# Side-chain preferences of a nanobody against a Paramecium BolA-like protein

A glutamate marks the site studied here on a BolA-like protein from Paramecium. It begins a strand, just after a threonine–proline loop that leads out of a helix. All structures and binding effects described below were predicted by computation, and none was measured.

Target sequence: MNQIKYSFCKVRNLLLQKLTQDFTPEHLSIINESNLHSVPKGSETHFKITIVSNEFENKSHILRHRSIYQSIDNLKNDYKIHAIQITAKTSNEWQKSTEVNPTPSCRGGSKVKSS

Starting nanobody sequence: EVQLVESGGGVVQPGGSLRLSCAASGSTFPPAVMAWYRQAPGKQRELVALIFRDGTTNSADSVKGRFTISRVNAKDTVYLQMNSLRPEDTALYYCYMLFRRGGVTLEYWGQGTLVTVSS

The predicted pose of the binder on its target:
Amino acid sequence: MNQIKYSFCKVRNLLLQKLTQDFTPEHLSIINESNLHSVPKGSETHFKITIVSNEFENKSHILRHRSIYQSIDNLKNDYKIHAIQITAKTSNEWQKSTEVNPTPSCRGGSKVKSS
Amino acid sequence: EVQLVESGGGVVQPGGSLRLSCAASGSTFPPAVMAWYRQAPGKQRELVALIFRDGTTNSADSVKGRFTISRVNAKDTVYLQMNSLRPEDTALYYCYMLFRRGGVTLEYWGQGTLVTVSS
Repeated sequence: MNQIKYSFCKVRNLLLQKLTQDFTPEHLSIINESNLHSVPKGSETHFKITIVSNEFENKSHILRHRSIYQSIDNLKNDYKIHAIQITAKTSNEWQKSTEVNPTPSCRGGSKVKSS
Repeated sequence: EVQLVESGGGVVQPGGSLRLSCAASGSTFPPAVMAWYRQAPGKQRELVALIFRDGTTNSADSVKGRFTISRVNAKDTVYLQMNSLRPEDTALYYCYMLFRRGGVTLEYWGQGTLVTVSS
């Protein structure tokens, strides 16, 4: 039972600080999506991360995800994070499309086309 | 080298407002990240709010809805609008900027500006 109300965002804040330091992103959004799953209230087990960094230039999708997981691996293990949905783009890619990867439990994603 | 010049601290009554500002001088390129930290006596320094180059922000839960961070990229300046101030907001507030160029990350801290919320 998590009894500390002021710490229910602790994991999100640790992720924010670590990813900011390691990637100096131009954009970083970290959303706790645990409330979309059958978990206790206040849980921090499911995150949706959007990170835009020029550190991802010339790196494949797989390599970007690997570098992100390497950055936060200790946090993921120490805090029992169950799922992380990652959208990792360069600044140029972000300017062309702000579409993020859908959450797996979502009804086909949250993609919005502005054509 | 880069110097951070802070202003806006002072003494205010509970429920009052202050606006902090911090500008970078001597920089040859814009900061990637700007932030405000605070340190109350006897406590560790903590992040208050952070803003990325595209305007995306993150704030500590204790200040959400009361404090708003903003930046003006053309001036390398960051602001913190502090509303509904409480005695627990009393602290030395530090400007923080993170610069990245050529794979090198450089951190700069201001000297701090004191905010006192009278009890």

Residues were numbered sequentially along each chain, without an antibody numbering scheme. Each round changed the parent, the best design up to that point, and was compared with it. Changed residues always belong to the binder, and the partners they touch to the target.

## CDR2 and CDR3 along the strand and loop

Round 1 introduced p.Ala32Pro/p.Phe52Ala/p.Asp54Ser/p.Arg100Val. Ala32 had grazed the target's loop, Phe52 had lain across Pro25 to Leu28, Asp54 had hydrogen-bonded to His27, and Arg100 had bonded to Thr24 and Glu55. Together the changes impaired predicted binding. No reliable pose emerged, but losing both an aromatic ring and a salt bridge was plausibly costly.

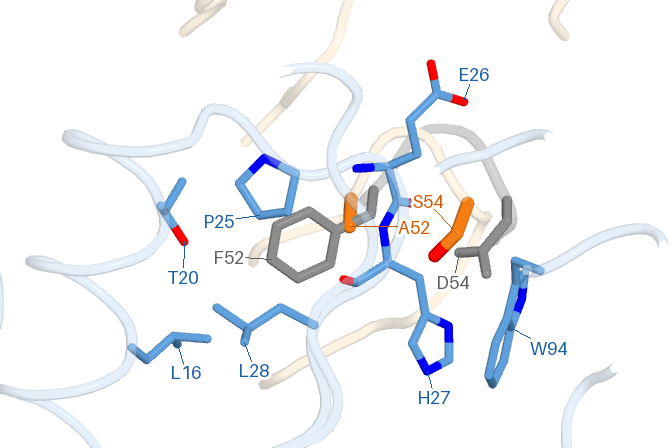
The p.Phe52Ala/p.Asp54Ser changes near target Pro25 to Leu28, overlaid on the parent's pose, with old side chains gray, new ones orange and target residues blue. Each close-up shows one of several predicted models, with close polar atoms joined by dashes; the text counts only contacts that most of the models share.

Round 2 made p.Ser59Gln/p.Leu98Ser, where Ser59 had brushed Arg12 and Leu98 had rested against Thr20 and Thr24. The computed reading was a probable loss in affinity. The pose was uncertain, though polar serine may have suited the threonine methyl groups poorly.

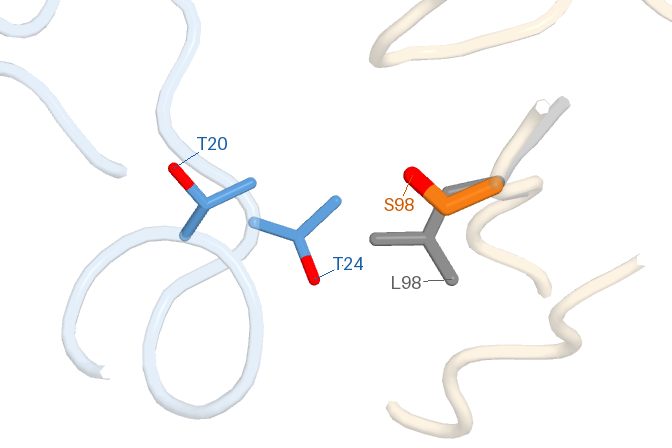
The p.Leu98Ser change beside target Thr20 and Thr24.

Round 3 combined p.Ala32Thr/p.Phe52Trp/p.Asn58Phe/p.Arg100Gln. Besides the loop and strand contacts above, this involved Asn58, which had hydrogen-bonded to Arg12 and touched Leu16. Modelled binding showed a loss relative to the parent. With no dependable pose, added bulk and lost polar bonds were both possible causes.

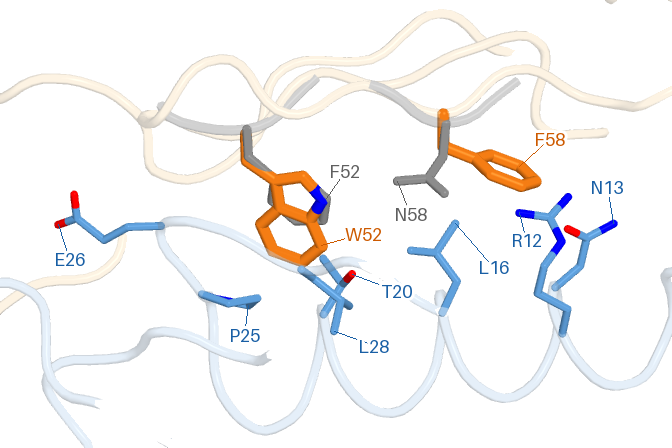
The p.Phe52Trp/p.Asn58Phe changes near target Arg12, Leu16 and Pro25, overlaid on the parent's pose.

Round 4 brought p.Phe52Lys/p.Leu98Phe/p.Arg100Glu/p.Thr105Ala, replacing the ring on the strand and the CDR3 residues around Thr24. Their predicted effect was to weaken binding. The variant could not be placed reliably, but Glu100 might have repelled the target's Glu55.

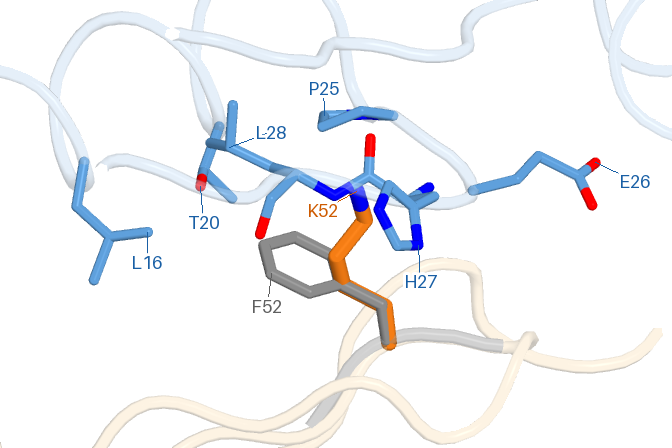
The p.Phe52Lys change near target Pro25 to Leu28, overlaid on the parent's pose.

Round 5 tested p.Phe52Ile/p.Asn58Asp/p.Arg100Asn/p.Thr105Gly, at positions facing the strand, Arg12, Glu55 and Thr24, respectively. Predicted binding was impaired. The pose was unresolved, although isoleucine lacks a flat face and asparagine cannot form a salt bridge.

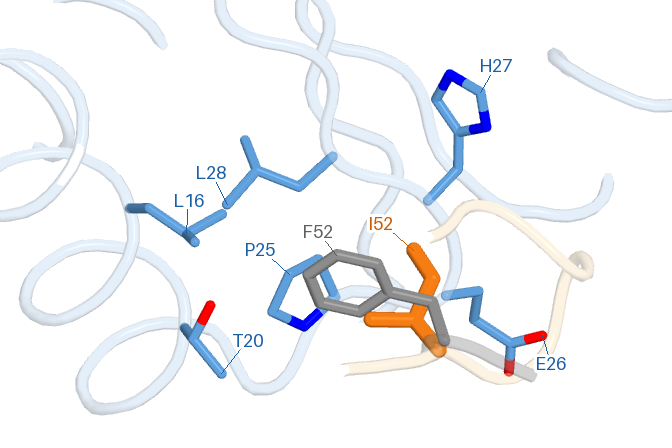
The p.Phe52Ile change near target Pro25 to Leu28, overlaid on the parent's pose.

Round 6 made p.Arg53Leu/p.Asn58Asp/p.Gly102Ser/p.Thr105Asn. Arg53 had paired with Glu26, Asn58 with Arg12 and Thr105 with Thr24, while Gly102 had no lasting partner. Carrying these changes, the binder was expected to attach less firmly. No trustworthy contacts were available to explain this.

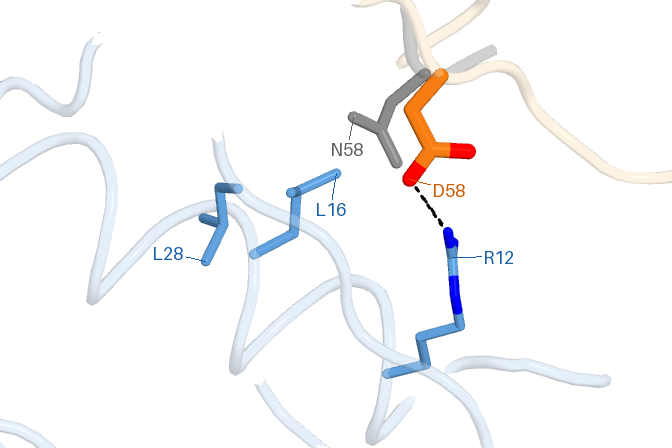
The p.Asn58Asp change beside target Arg12, Leu16 and Leu28.

## The helix face and its border with the strand

Round 7 introduced p.Ala32Ser/p.Asn58Tyr, where Ala32 had skimmed Thr24 and Pro25 and Asn58 had met Arg12 and Leu16. The pair had essentially no effect on predicted binding. Although the pose was doubtful, this suggested that Asn58's hydrogen bond was replaceable. The parent was kept.

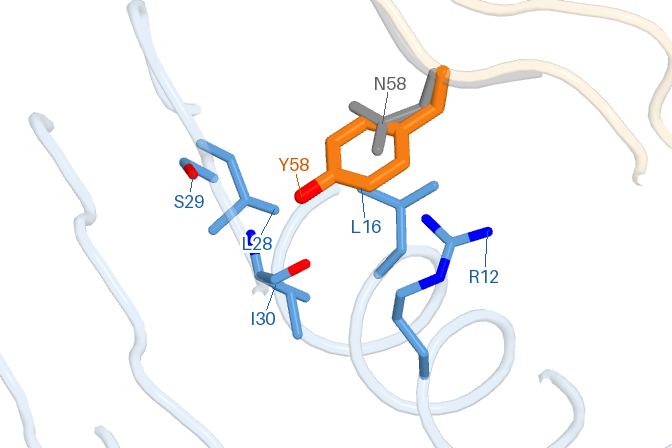
The p.Asn58Tyr change near target Arg12, Leu16 and Leu28, overlaid on the parent's pose.

Round 8 combined p.Val33Leu/p.Leu50Gly/p.Phe52Met/p.Arg100Met. Val33 had pressed on Thr20 and Leu50 had grazed it, while Phe52 covered the strand and Arg100 held Glu55. The prediction read as a probable loss in affinity. No firm pose resulted, but greasy character alone may not have replaced the original shapes and charge.

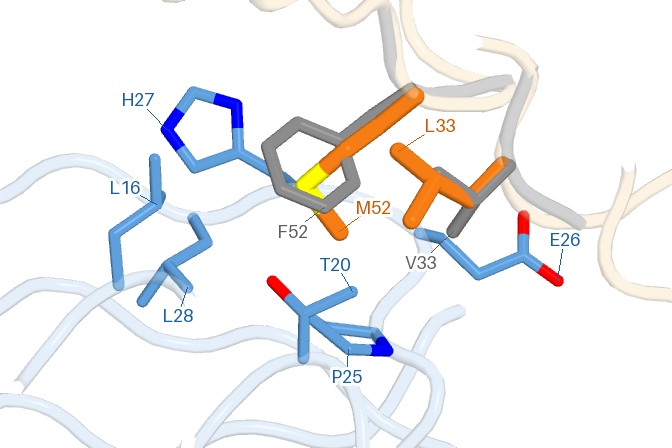
The p.Phe52Met/p.Val33Leu changes near target Thr20 and Pro25 to Leu28, overlaid on the parent's pose.

Round 9 made p.Phe52Tyr/p.Asp54Ser, altering the ring on Pro25 to Leu28 and the hydrogen-bonding partner of His27. Modelled binding showed a gain, and the variant became the parent. Tyr52 added a hydrogen bond to Thr20 and Ser54 bonded to the Glu26 backbone, although Arg100 lost its bond to Thr24. Removing an acid near Glu26 may also have helped, but neither change was tested alone.

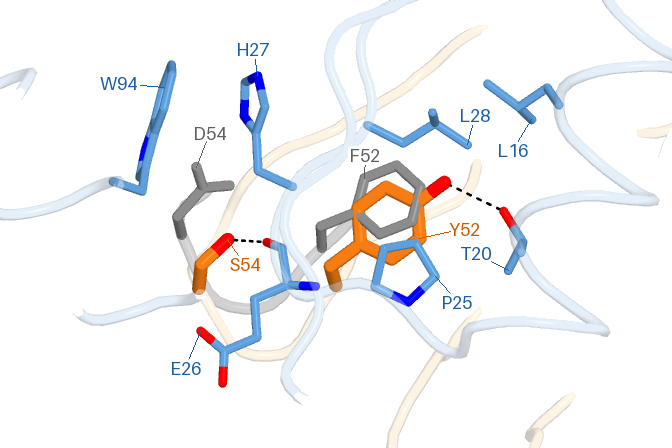
The p.Phe52Tyr/p.Asp54Ser changes beside target Thr20 and Pro25 to Leu28.

Round 10 tested p.Leu50Val/p.Thr56Val/p.Leu98Asn/p.Arg100Leu. The old residues had engaged Leu16, His27, Thr20 and Glu55, respectively. The changes greatly weakened predicted binding. The pose was unreliable, but Val56 and Leu100 could not have kept their predecessors' polar bonds.

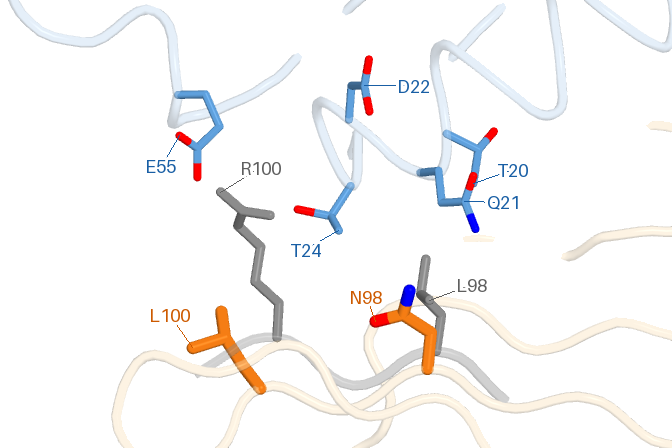
The p.Arg100Leu/p.Leu98Asn changes near target Thr20, Thr24 and Glu55, overlaid on the parent's pose.

Round 11 brought p.Ala32Asn/p.Tyr52Phe, where Ala32 had just reached Thr24 and Tyr52 had bonded to Thr20. Computed binding was impaired. No pose was secure, though the tyrosine hydroxyl may have mattered in this parent.

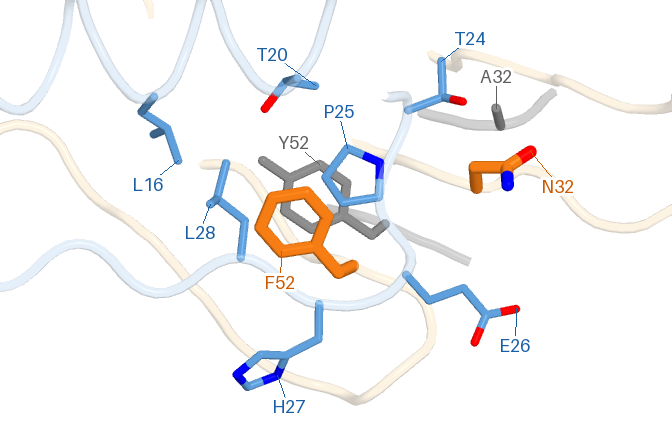
The p.Tyr52Phe/p.Ala32Asn changes beside target Thr20 and Thr24 to Leu28.

## CDR1 and CDR3 around the target's loop

Round 12 made p.Leu98Phe/p.Thr105Leu. Leu98 had leaned on Thr20, and Thr105 had brushed Gln21. The binder was expected to attach far less firmly. The larger side chains perhaps crowded the helix end, although no reliable pose showed this.

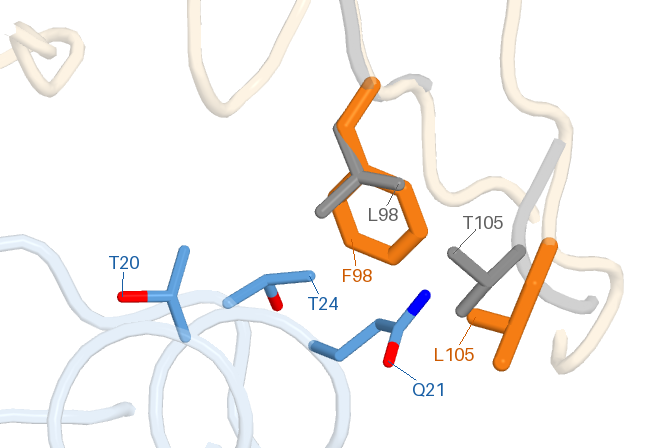
The p.Leu98Phe/p.Thr105Leu changes near target Thr20, Gln21 and Thr24, overlaid on the parent's pose.

Round 13 introduced p.Ser54Tyr/p.Arg100Thr, replacing residues bonded to the Glu26 backbone and to Glu55. This impaired predicted binding. The placement was uncertain, but bulk against the strand or the missing salt bridge could have been responsible.

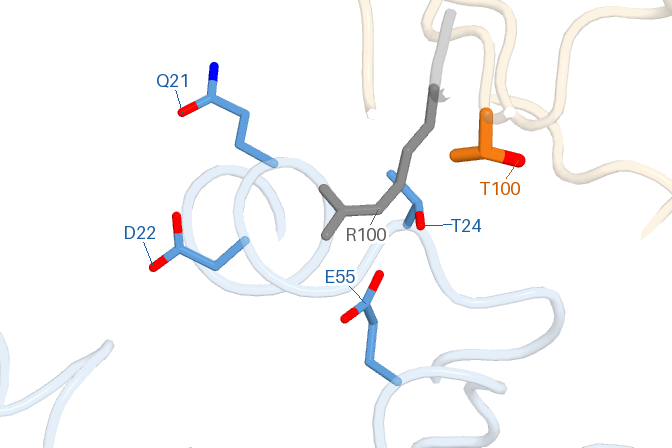
The p.Arg100Thr change beside target Thr24 and Glu55.

Round 14 combined p.Ala32Asn/p.Arg53Leu/p.Leu98Ala/p.Thr105Asn. Leu98 had rested on Thr20, while Ala32, Arg53 and Thr105 only grazed Thr24, Glu26 and Gln21, respectively. The computed reading was a large gain in affinity, and the variant became the parent.

The pose shifted. Asn32 bonded to the Thr24 backbone and lay along Thr24 to Glu26, Leu53 and Ser54 made backbone-to-backbone hydrogen bonds with Glu26, and the binder's Val33 reached Thr24. Ala98 and Asn105 touched Thr24 lightly, while bonds from Asn58 to the Leu28 backbone and from Glu107 to Gln21 disappeared. The smaller Ala98 may have let the binder settle against the loop and strand. The gain belonged to the combination, since the other changes had each appeared in variants with weaker predicted binding.

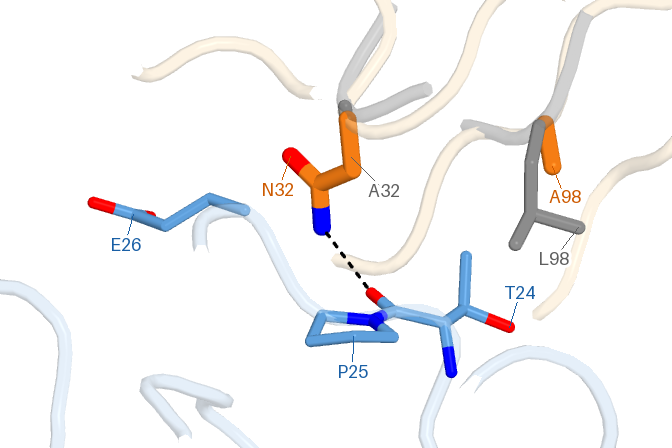
The p.Ala32Asn/p.Leu98Ala changes beside target Thr24, Pro25 and Glu26, with the old binder overlaid on the new pose.

Round 15 tested p.Val33Leu/p.Tyr52Asn. Val33 had sat against Thr20 and Thr24, and Tyr52 had covered Pro25 to Leu28 while bonding to Thr20. Modelled binding showed a large loss. The pose was indeterminate, but asparagine probably could not replace the ring's broad surface.

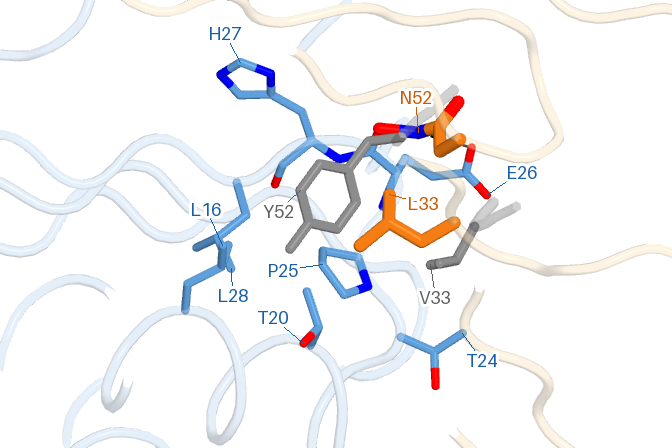
The p.Tyr52Asn/p.Val33Leu changes beside target Thr20 and Thr24 to Leu28.

Round 16 made p.Asn32Ser/p.Arg100His, altering the partners of the Thr24 backbone and Glu55. These changes sharply weakened predicted binding. No dependable pose emerged, though both replacements may have been too short, and histidine is usually uncharged.

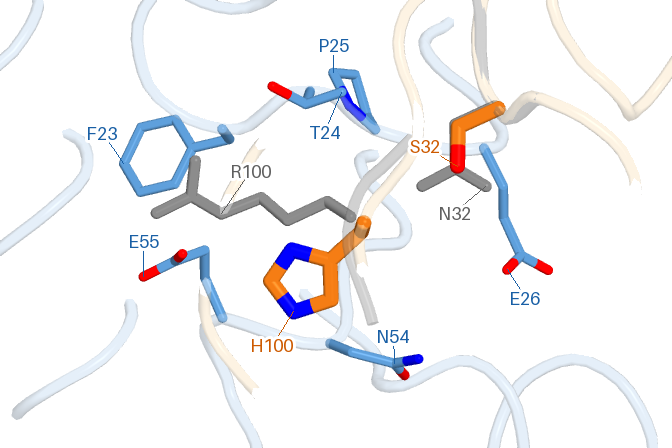
The p.Arg100His/p.Asn32Ser changes near target Thr24 to Glu26 and Glu55, overlaid on the parent's pose.

## The aromatic position and the interface rim

Round 17 brought p.Tyr52Phe/p.Glu107His. Tyr52 had bonded to Thr20 and covered the strand, whereas Glu107 had no steady partner. Predicted binding was improved, and the variant became the parent. Phe52 kept the strand contacts and reached Leu16, which the binder's Leu50 released. His107 grazed Gln21 and Thr24, Asn105 closed on Thr24, and the binder's Asp61 lost a bond to the Phe8 backbone. In contrast to round 11, the shifted pose may have made the hydroxyl dispensable, or removing an acid near the target's Asp22 may have compensated.

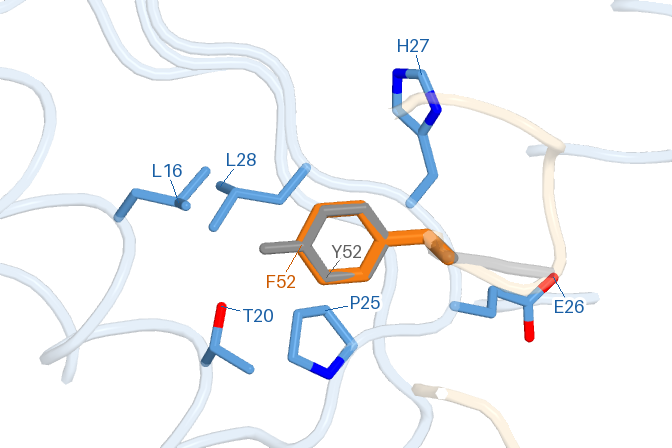
The p.Tyr52Phe change beside target Leu16, Thr20 and Pro25 to Leu28.

Round 18 combined p.Asn32Ser/p.Val33Thr/p.Leu50Ser/p.His107Leu. Asn32 had bonded to the Thr24 backbone, Val33 had touched Thr20 and Thr24, and Leu50 and His107 had made glancing contacts. The binder was expected to attach far less firmly. The pose was unreliable, but a shortened residue 32 and added polarity near Thr20 were plausible causes.

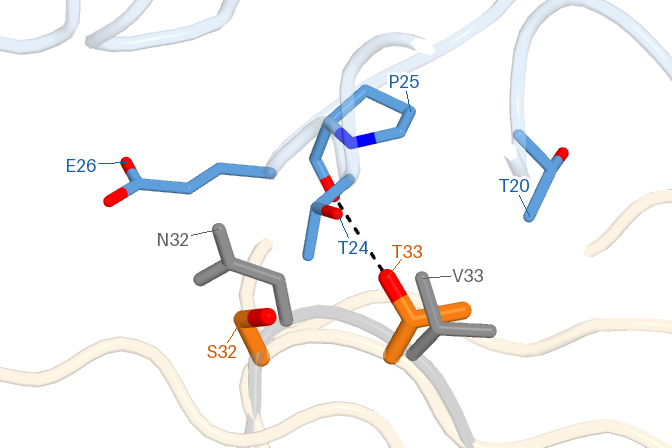
The p.Asn32Ser/p.Val33Thr changes beside target Thr20 and Thr24 to Glu26.

Round 19 introduced p.Phe52Trp/p.Leu53Arg/p.Asn58Asp/p.Arg100Asp. Phe52 had spanned Leu16 and the strand, Leu53 had paired with the Glu26 backbone, Asn58 had bonded to Arg12, and Arg100 had held Glu55. The set severely impaired predicted binding. Arg53 and Asp58 formed salt bridges with Glu26 and Arg12, Trp52 exchanged Leu16 for Thr20, and the binder's Leu47 and Leu50 met Leu16. However, Asp100 lost Glu55, and hydrogen bonds from residues 53 and 54 to the Glu26 backbone were lost. The new charge pairs apparently could not compensate.

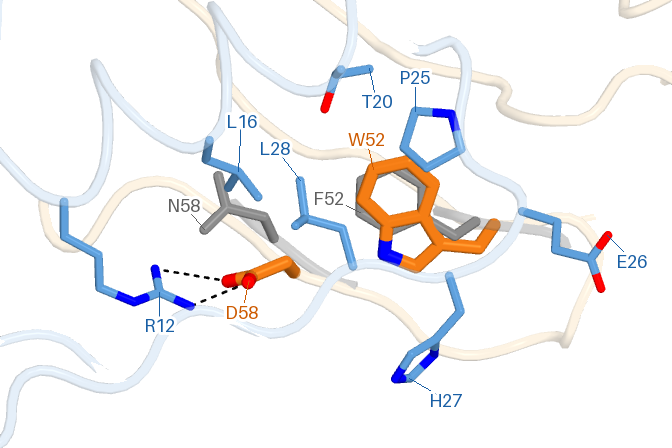
The p.Phe52Trp/p.Asn58Asp changes beside target Arg12, Leu16 and Pro25 to Leu28.

## What the target wants from a binder

The best design was that of round 17, which carried p.Ala32Asn/p.Arg53Leu/p.Asp54Ser/p.Leu98Ala/p.Thr105Asn/p.Glu107His. Its interface was modelled with confidence, and its predicted binding far exceeded that of the start.

Final nanobody sequence: EVQLVESGGGVVQPGGSLRLSCAASGSTFPPNVMAWYRQAPGKQRELVALIFLSGTTNSADSVKGRFTISRVNAKDTVYLQMNSLRPEDTALYYCYMAFRRGGVNLHYWGQGTLVTVSS

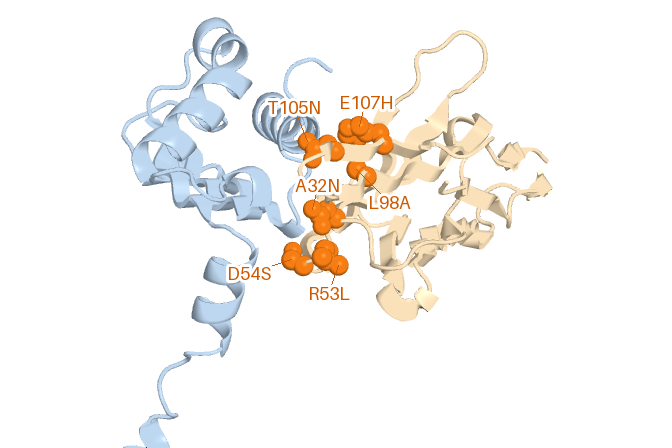
The final complex, with the target pale blue, the binder pale orange and side chains differing from the start as orange spheres.

Because changes always came in groups, the preferences of single positions remained inferences. Along the target's strand, the predictions favored phenylalanine or tyrosine at binder position 52, covering Pro25 to Leu28. They also favored Leu53 and a small polar Ser54 pairing with the Glu26 backbone, and Thr56 bonding to His27.

Around the target's Thr24, they favored Asn32 and Asn105 as hydrogen-bonding partners, with compact Val33 and Ala98 nearby. Arg100 supplied a long positive side chain for the target's Glu55, and every variant lacking it was predicted to bind less well. Asn58, facing the target's Arg12, appeared more negotiable.

The predictions argued against tryptophan or non-aromatic residues at binder position 52, added bulk at 33 or 98, shorter side chains at 50, and trading backbone hydrogen bonds for new salt bridges.